D126 is the residue to look for first on this target. It is a negatively charged loop residue beside the greasy L127 and L128, and the starting binder meets it with three side chains: H96, Y104 and W106. The target is a GFA family protein from Gammaproteobacteria, and the binder is a nanobody, a single antibody domain that reaches its target mainly through three loops, CDR1 to CDR3. Every structure and every outcome here is computed by a prediction model; nothing has been measured in an assay.

Target sequence: MKQQAKCLCGKVSITVSGKPELSIVCNCTNCQRRTGSPFAAILYFPDNQVVAQSGETKSYQFRVESGNTNTTFFCPDCGSTVFFRVDLFQGQTGIAAGCFNDPDIPMPAASAWTKSKYRWVQFPEDLLLLEKQVPSHTSV

Starting nanobody sequence: QVQLQESGGGLVQPGGSLRLSCAASGDVSGIQAMGWYRQSPGKQRELVATIINIGSTDHVYSVKGRFTISRENAKNAWYLQMNSLKPEDTGVYYCHAASLTSGYSWGQGTQVTVSS

This is the structural model for those sequences.
């Protein structure tokens, strides 16, 4: 099964095959500022499931509090950020869930960075809530 | 759907250790995250540890450093190693799974009692 995500104007698109490996919500202030929304919803796919990519993008690279680097790819014409690559998840492409325009996207496994969650946002009762970003491989 | 079965609970003295097991069955291929929660008497259920698998990497988070979550793919099994146990750790421990297709599932719980 193939699915396509698009920017607002439709010039940038990315097509994936199969299921994502992770569905996640992020409440960090970077995601809030980037989206202009209380949180970002992201689907992560293995890079080998990205089967097509169309349109020119610009990128913006930044470091997050954990020290990892995030790179966003957005449409230079309409400004929509469509996909991401993050050091935290090697070999994965993150895609903005809203760019699929599909209300049946997989339920999130976790809500990350609840430390900065807007107070009126409520997630499903049994959703895993993480105060900060999920670490790469750490026991505490 | 996903079915979860906990085991390994019991009575232990303060300072002791326990290893809890969670076996998953049913539609296990969609599991993206597993967690351990506990419910102490008179309190709400709270997260203890979680493991999120993406690609070949496990991402582990534990609320207390005395507790470690781990995974055994070949058996569809997850574990909670609890060390240096204290009376405040007494409660019912539940395994939880988040599935891409089935949503969230809970086991029936296993009792842990830490008492001198």
């Amino acid at each position: 099964m193939k699915q396509q995500a698009k920017c607002l104007c439709g010039k940038v698109s990315i097509t994936v095959s199969g299921k994502p490996e992770l569905s996640i919500v992020c409440n960090c202030t970077n995601c809030q500022r980037r989206t202009g929304s209380p949180f970002a919803a992201i689907l992560y796919f293995p890079d080998n499931q990205v089967v097509a990519q169309s349109g020119e993008t610009k990128s913006y690279q930044f470091r997050v509090e954990s020290g990892n680097t995030n790179t966003t790819f957005f449409c230079p014409d309409c400004g929509s950020t469509v996909f991401f690559r993050v050091d935290l998840f090697q070999g994965q492409t993150g895609i903005a869930a809203g760019c699929f325009n599909d209300p049946d996207i997989p339920m999130p496994a976790a809500s990350a960075w609840t430390k900065s969650k807007y107070r009126w946002v409520q997630f499903p009762e049994d959703l895993l809530l993480l105060e900060k970003q999920v670490p790469s491989h750490t026991s505490v | 759907q996903v079915q979860l079965q906990e085991s390994g609970g019991g009575l232990v003295q303060p300072g002791g250790s326990l290893r809890l097991s969670c076996a998953a069955s049913g539609d296990v291929s969609g599991i993206q995250a597993m967690g351990w929660y506990r419910q102490s008497p008179g309190k709400q259920r709270e997260l203890v540890a979680t493991i999120i698998n993406i690609g070949s990497t496990d991402h582990v988070y534990s609320v207390k450093g005395r507790f470690t979550i781990s995974r055994e793919n070949a058996k569809n099994a997850w574990y909670l190693q609890m060390n240096s146990l204290k009376p405040e750790d007494t409660g019912v421990y539940y395994c939880h799974a988040a599935s891409l297709t089935s949503g969230y599932s809970w086991g029936q719980g296993t009792q842990v009692t830490v008492s001198s």

Residues are numbered sequentially along each chain, not by an antibody scheme. Besides D126, the modelled site has a nonpolar area (L22, Y44, F89, V134) that receives I52 and I54 of CDR2, and an edge formed by K19, P20 and P106 near L100 of CDR3. Q32 of CDR1 hydrogen-bonds through its side chain to the target backbone at S23 and M107. Each variant below is compared with the parent sequence, meaning the best design so far.

### Variant 1: D58E and L100E

The mutations are D58E in CDR2 and L100E in CDR3. Together they are predicted to diminish binding, so the starting design remains the parent sequence. In the parent, D58 only grazes the target's H137, and E58 extends that light contact to T138 and V140. The larger change is at position 100. L100 lies against P20 and P106, while E100 forms a salt bridge with K19 and keeps P106 but loses P20. Elsewhere, Q32 loses its bond to M107 and its contact with A109. A likely reason is that a charged side chain suits the prolines less well than a nonpolar one, though the pair can't be separated here.

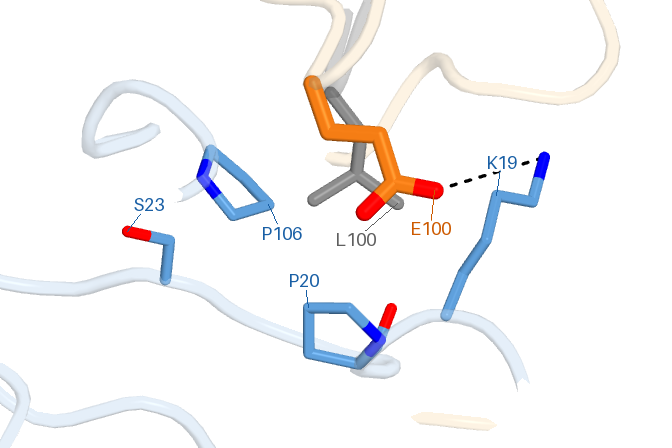
Close-up of L100E, with the old side chain in gray, the new one in orange and target residues K19, P20, S23 and P106 in blue. Here and below, any dashes link polar atoms that lie close in one sampled model; the text follows the consensus of the predictions, so the two can differ.

### Variant 2: G103E and Y104N

Both mutations, G103E and Y104N, are in CDR3. This variant comes out behind in the prediction, and the parent sequence stays as it was. Y104 is a busy residue: its ring contacts M107, D126 and L127, and its side chain hydrogen-bonds to the backbone of P108. N104 keeps only the contact with D126. G103 has slight contact with M107, and E103 has no steady contact at all. W106 also loses its hydrogen bond to D126. The smaller asparagine probably can't cover what the tyrosine ring covered, but G103E may share the blame.

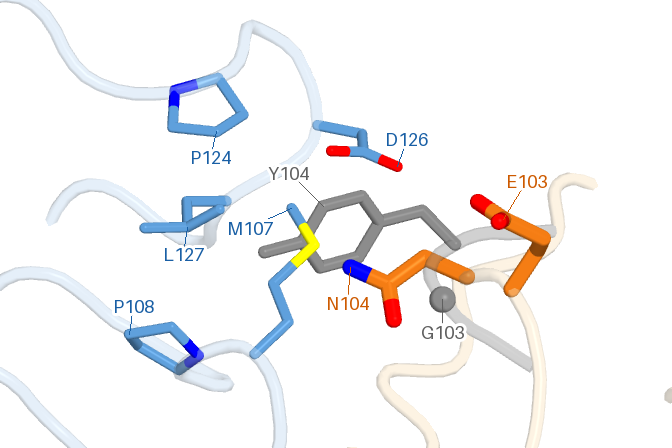
Close-up of Y104N and G103E, with target residues M107, P108, P124, D126 and L127.

### Variant 3: H96Y

H96Y, in CDR3, is the only mutation here. Computed binding goes up, and this variant becomes the new parent sequence. H96 hydrogen-bonds through its side chain to the backbone of D126. Y96 keeps that bond, adds one to the backbone of L128, and lies against the L128 side chain. I52 in CDR2 gains contact with L128 too. The inference is straightforward: tyrosine offers both a polar hydroxyl and a broad aromatic ring, which suits a spot with exposed backbone next to a leucine.

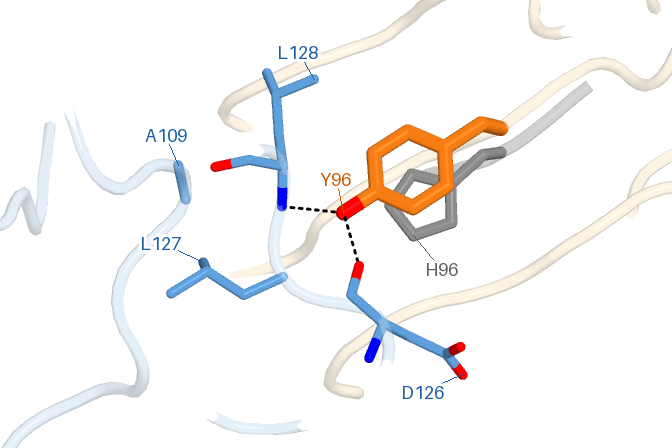
Close-up of H96Y, with target residues A109, D126, L127 and L128.

### Variant 4: G55I and T101I

G55I changes CDR2 and T101I changes CDR3. The modelled interface deteriorates by a large margin, and the Y96 design remains the parent sequence. In the parent, the backbone of G55 hydrogen-bonds to E21, and T101 just reaches K19. For the variant, the model finds no placement it can trust, so there are no new contacts to interpret. The cause stays open, as does the share of each mutation.

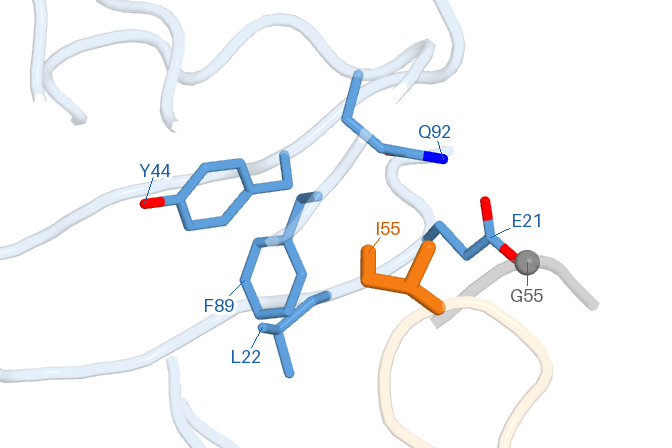
Close-up of G55I, with target residues E21, L22, Y44, F89 and Q92.

### Variant 5: I52V and G55R

I52V and G55R both fall in CDR2. Predicted binding is again much reduced, and the parent sequence is kept. I52 sits against L22, L128 and V134, three nonpolar target residues, while the backbone of G55 bonds to E21. Valine is a slightly smaller version of isoleucine; arginine brings length and positive charge where glycine had no side chain. The model gives no reliable pose for the pair, so the contacts can't say which mutation does the damage.

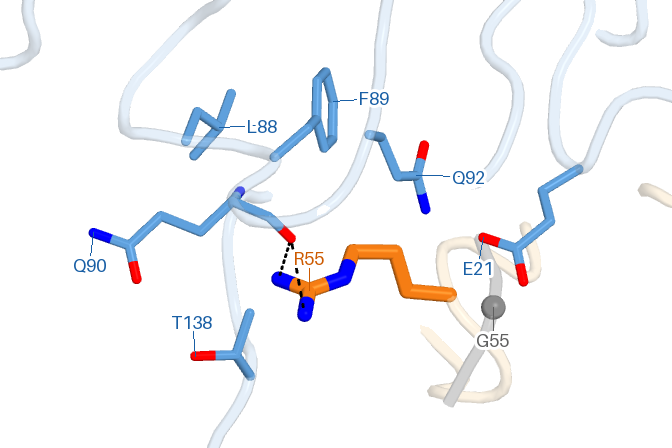
Close-up of G55R, with target residues E21, L88, F89, Q90, Q92 and T138.

### Variant 6: Q32K and L100N

Q32K is in CDR1 and L100N in CDR3. The pair is predicted to diminish binding, and the parent sequence is unchanged. Q32 touches L22 and A109 and hydrogen-bonds through its side chain to the backbone of S23. K32 gives these up for a salt bridge with E21. At position 100, the leucine's firm contact with P20 and P106 becomes a light brush by asparagine against P20, E21, S23 and P106. The new salt bridge apparently doesn't repay the combined loss of Q32's contacts and leucine's nonpolar surface.

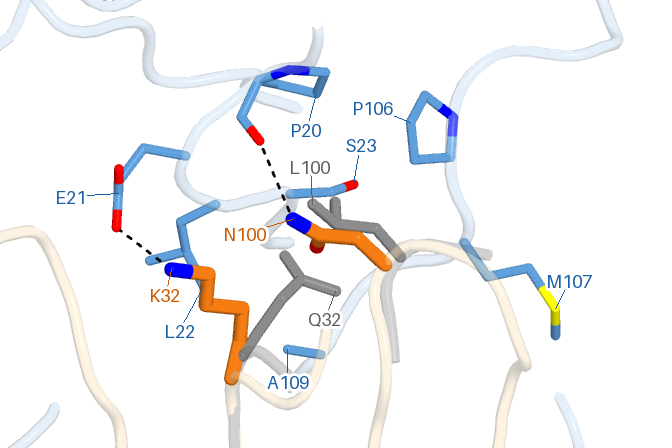
Close-up of Q32K and L100N, with target residues P20, E21, L22, S23, P106, M107 and A109.

### Variant 7: D58E

This variant tests D58E alone, in CDR2. It comes out behind in the prediction, so the parent sequence holds. D58 has no steady contact with the target in this parent, whereas E58 lightly touches H137, T138 and V140. Contacts are gained, yet the prediction worsens, and the contacts don't explain why. What can be said is that the longer acid is disfavored even without a second mutation.

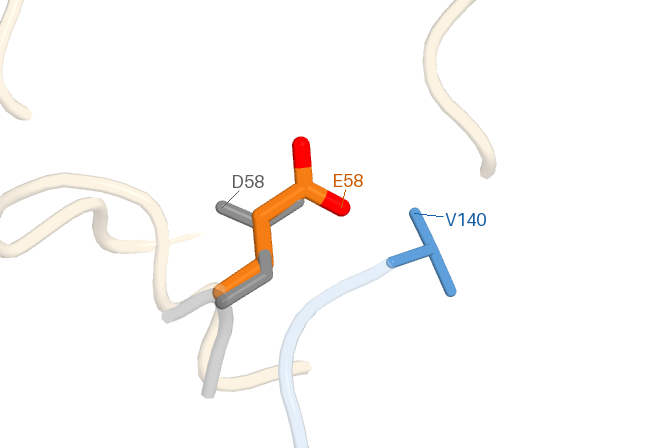
Close-up of D58E, with target residue V140.

### Variant 8: G30S and T101Y

G30S lies in CDR1 and T101Y in CDR3. Predicted binding is improved, and both mutations are carried forward in a new parent sequence. T101 only skims K19; Y101 settles against K19 and P106. Neither G30 nor S30 has steady contact with the target. The larger aromatic side chain at 101 is the likelier source of the gain, since it covers more of the target, but S30 can't be ruled out as a contributor.

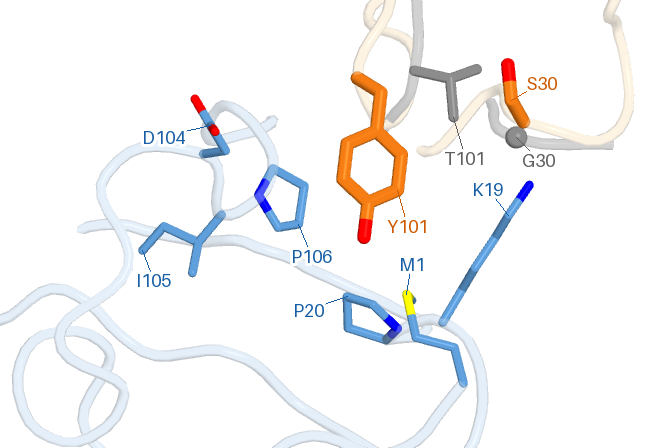
Close-up of T101Y and G30S, with target residues M1, K19, P20, D104, I105 and P106.

### Variant 9: V28I and D58E

V28I, in CDR1, is paired with D58E, in CDR2. Computed binding goes down, and the parent sequence stays. Position 28 has no steady target contact before or after. D58 grazes H137, and E58 loses even that, while I54 loses its contact with E21. The result agrees with the one for D58E alone, although V28I could also play a part. These small contact changes offer no firm explanation.

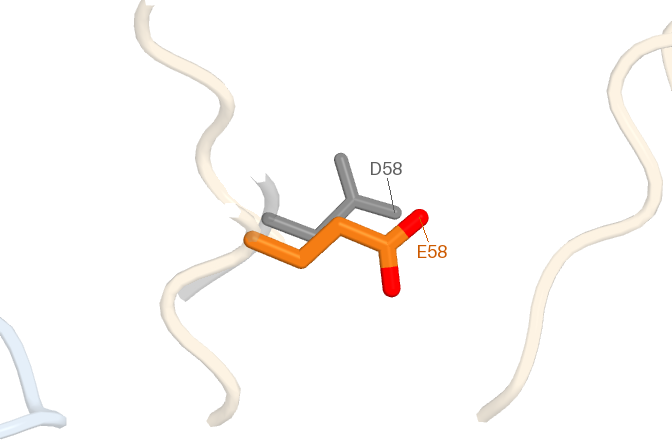
Close-up of D58E, where no target residue is close enough to be drawn.

### Variant 10: Y96H and Y101T

Y96H and Y101T, both in CDR3, return two positions to their starting residues. The modelled interface deteriorates, and the parent sequence keeps both tyrosines. H96 retains the side-chain hydrogen bond to the backbone of D126 but loses the bond and the contact at L128. T101 merely reaches K19, without P106. Three CDR2-side contacts also vanish: I52 with L128, I54 with E21, and Y61 with P135. Less aromatic surface against the target is a plausible reason, with the two losses combined.

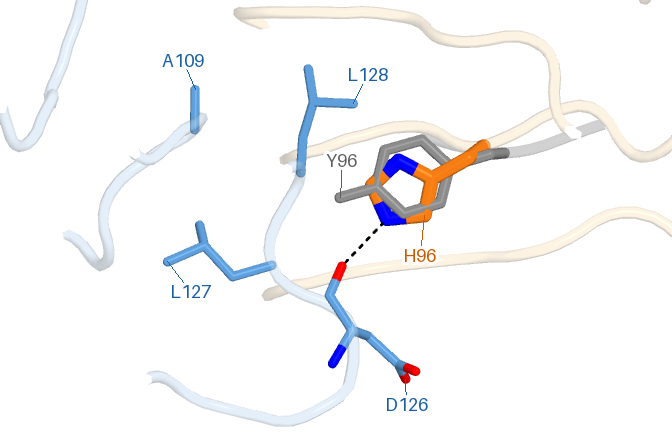
Close-up of Y96H, with target residues A109, D126, L127 and L128.

### Variant 11: Q32I and I54L

Q32I is in CDR1 and I54L in CDR2. Predicted binding is greatly reduced, and the parent sequence remains. I32 still lies against L22 and A109, but it can't make glutamine's side-chain hydrogen bonds to the backbone of S23 and M107. L54 keeps E21, L22, F89 and Q92 and loses Y44. The missing polar bonds at 32 may matter most, but the change of shape at 54 was made at the same time.

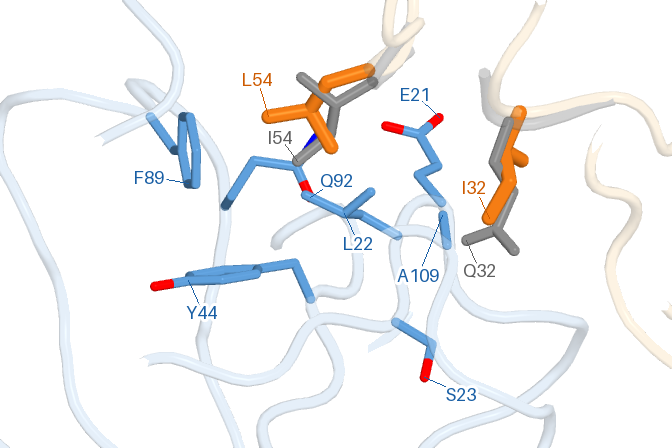
Close-up of I54L and Q32I, with target residues E21, L22, S23, Y44, F89, Q92 and A109.

### Variant 12: D58Q and Y101F

D58Q is in CDR2 and Y101F in CDR3. This variant falls behind in the prediction, and the parent sequence carries on. F101 keeps the same contacts as Y101, with K19 and P106. Q58 brushes H137, T138 and V140, where D58 touched only H137. S29 even gains hydrogen bonds to K19, while I54 loses E21. The listed contacts therefore don't account for the decline, and either mutation could be responsible.

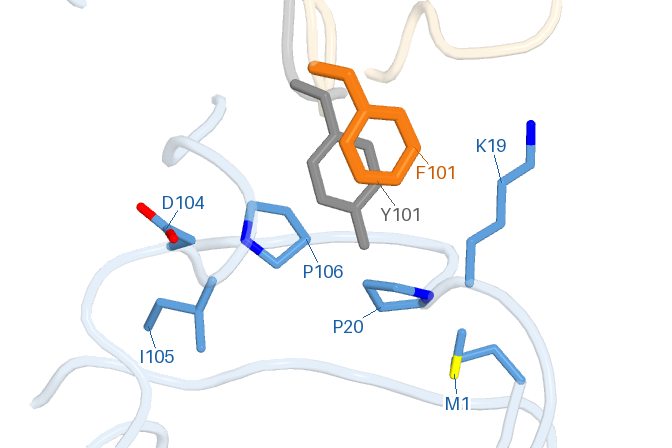
Close-up of Y101F, with target residues M1, K19, P20, D104, I105 and P106.

### Variant 13: I52M and L100I

I52M changes CDR2 and L100I changes CDR3. Together they are predicted to diminish binding severely, and the parent sequence is retained. I52 touches L22, L128 and V134, but M52 holds only V134. L100 reaches K19, P20 and P106, and I100 drops K19. All four side chains are nonpolar, so the likely issue is fit rather than polarity. The split between the two positions is unknown.

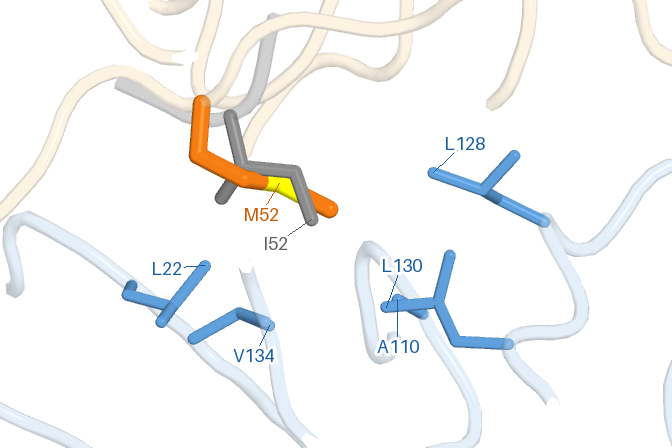
Close-up of I52M, with target residues L22, A110, L128, L130 and V134.

### Variant 14: G55L and S56G

G55L and S56G are neighbors in CDR2. The pair comes out ahead in the prediction and becomes the new parent sequence. The backbone bond from G55 to E21 is lost, but L55 now lies against L22, I24 and F89. Nearby, the side chain of N53 picks up a hydrogen bond to the backbone of E21, S29 bonds to K19, and I52 reaches L130. Some contacts go: Q32 with L22, and H59 with L88 and F89. G56 only grazes V134. A nonpolar side chain meeting nonpolar neighbors probably helps, though S56G may contribute.

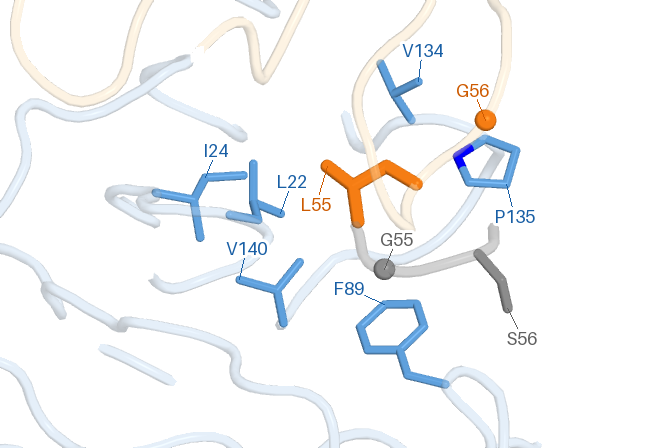
Close-up of G55L and S56G, the old binder laid onto the new pose, with target residues L22, I24, F89, V134, P135 and V140.

### Variant 15: Y96I

Y96I is a single mutation in CDR3. Predicted binding drops sharply, and the parent sequence is kept. Y96 hydrogen-bonds through its side chain to the backbone of D126 and L128 and rests on L128. I96 touches only D126. The whole pose shifts: R45 forms a salt bridge with D126, while T50 loses L128 and I52 loses L130. Isoleucine has no polar group to replace tyrosine's hydrogen bonds, which probably explains much of the fall.

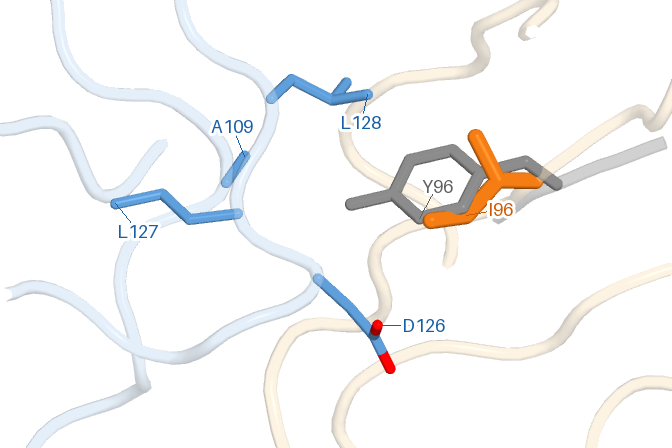
Close-up of Y96I, with target residues A109, D126, L127 and L128.

### Variant 16: Q32Y and Y96L

Q32Y is in CDR1 and Y96L in CDR3. The modelled interface is far worse, and the parent sequence stands. In that parent, Q32 bonds to the backbone of S23 and M107 and touches A109, while Y96 holds D126 and L128. No dependable pose emerges for the variant, so its contacts can't be read. Leucine, like isoleucine, lacks tyrosine's hydrogen-bonding group, which may be part of the reason; the effect of Q32Y is not isolated.

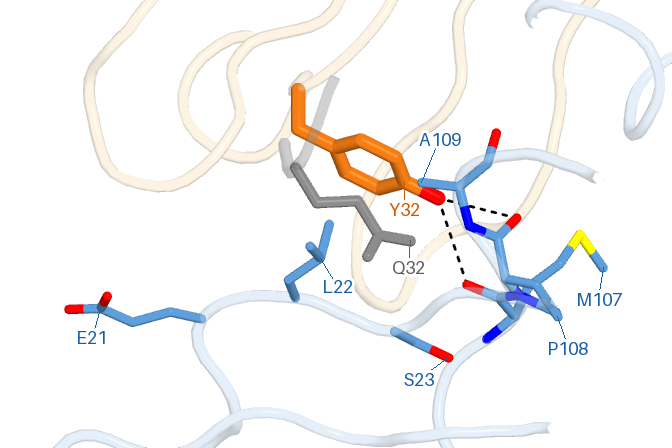
Close-up of Q32Y, with target residues E21, L22, S23, M107, P108 and A109.

### The final design

The best design overall is the G55L and S56G variant, which also carries H96Y, G30S and T101Y. Its predicted binding is far better than that of the starting design, and its modelled interface is confident.

Final nanobody sequence: QVQLQESGGGLVQPGGSLRLSCAASGDVSSIQAMGWYRQSPGKQRELVATIINILGTDHVYSVKGRFTISRENAKNAWYLQMNSLKPEDTGVYYCYAASLYSGYSWGQGTQVTVSS

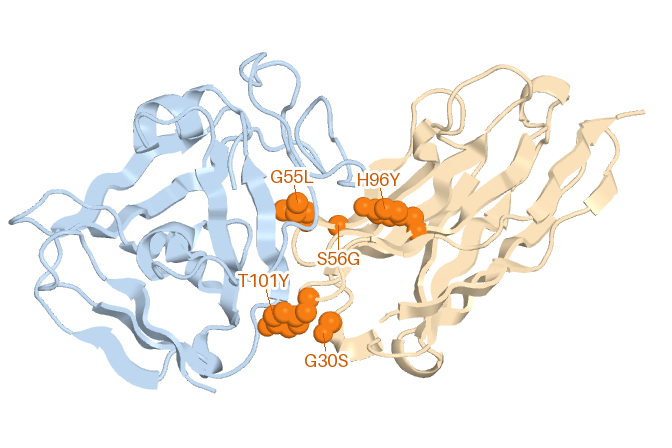
The whole final complex, target in pale blue and binder in pale orange, with the side chains that differ from the start shown as orange spheres.

### What this target wants from a binder

The clearest lesson is at position 96, beside D126 and L128. The predictions favor tyrosine, which combines side-chain hydrogen bonds to the target backbone with an aromatic face for L128. Histidine is weaker in the model, and isoleucine, tested alone, is much worse.

At the K19, P20 and P106 edge, they favor leucine at 100 and tyrosine at 101. Glutamate, asparagine and isoleucine at 100 all accompany losses, as do threonine, isoleucine and phenylalanine at 101, but always alongside another mutation. Position 104 seems to want its large tyrosine, with the same caution.

In CDR2, nonpolar side chains suit the area around L22, F89 and V134. Isoleucine at 52 and 54 is the best residue tried, and leucine at 55 accompanies a gain. Being nonpolar isn't enough, however: the variant with isoleucine at 55 fares far worse, though T101I came with it. Arginine at 55 also appears in a failed pair. Aspartate at 58 is worth keeping, since glutamate is worse even alone, for reasons the contacts don't show.

Glutamine at 32 bonds to the target backbone at S23 and M107, and lysine, isoleucine and tyrosine there all appear in weaker variants, each with a partner. The predictions therefore advise against trading a well-placed polar or nonpolar contact for a new salt bridge, and against assuming that similar side chains are interchangeable. The roles of S30 and G56 remain unresolved.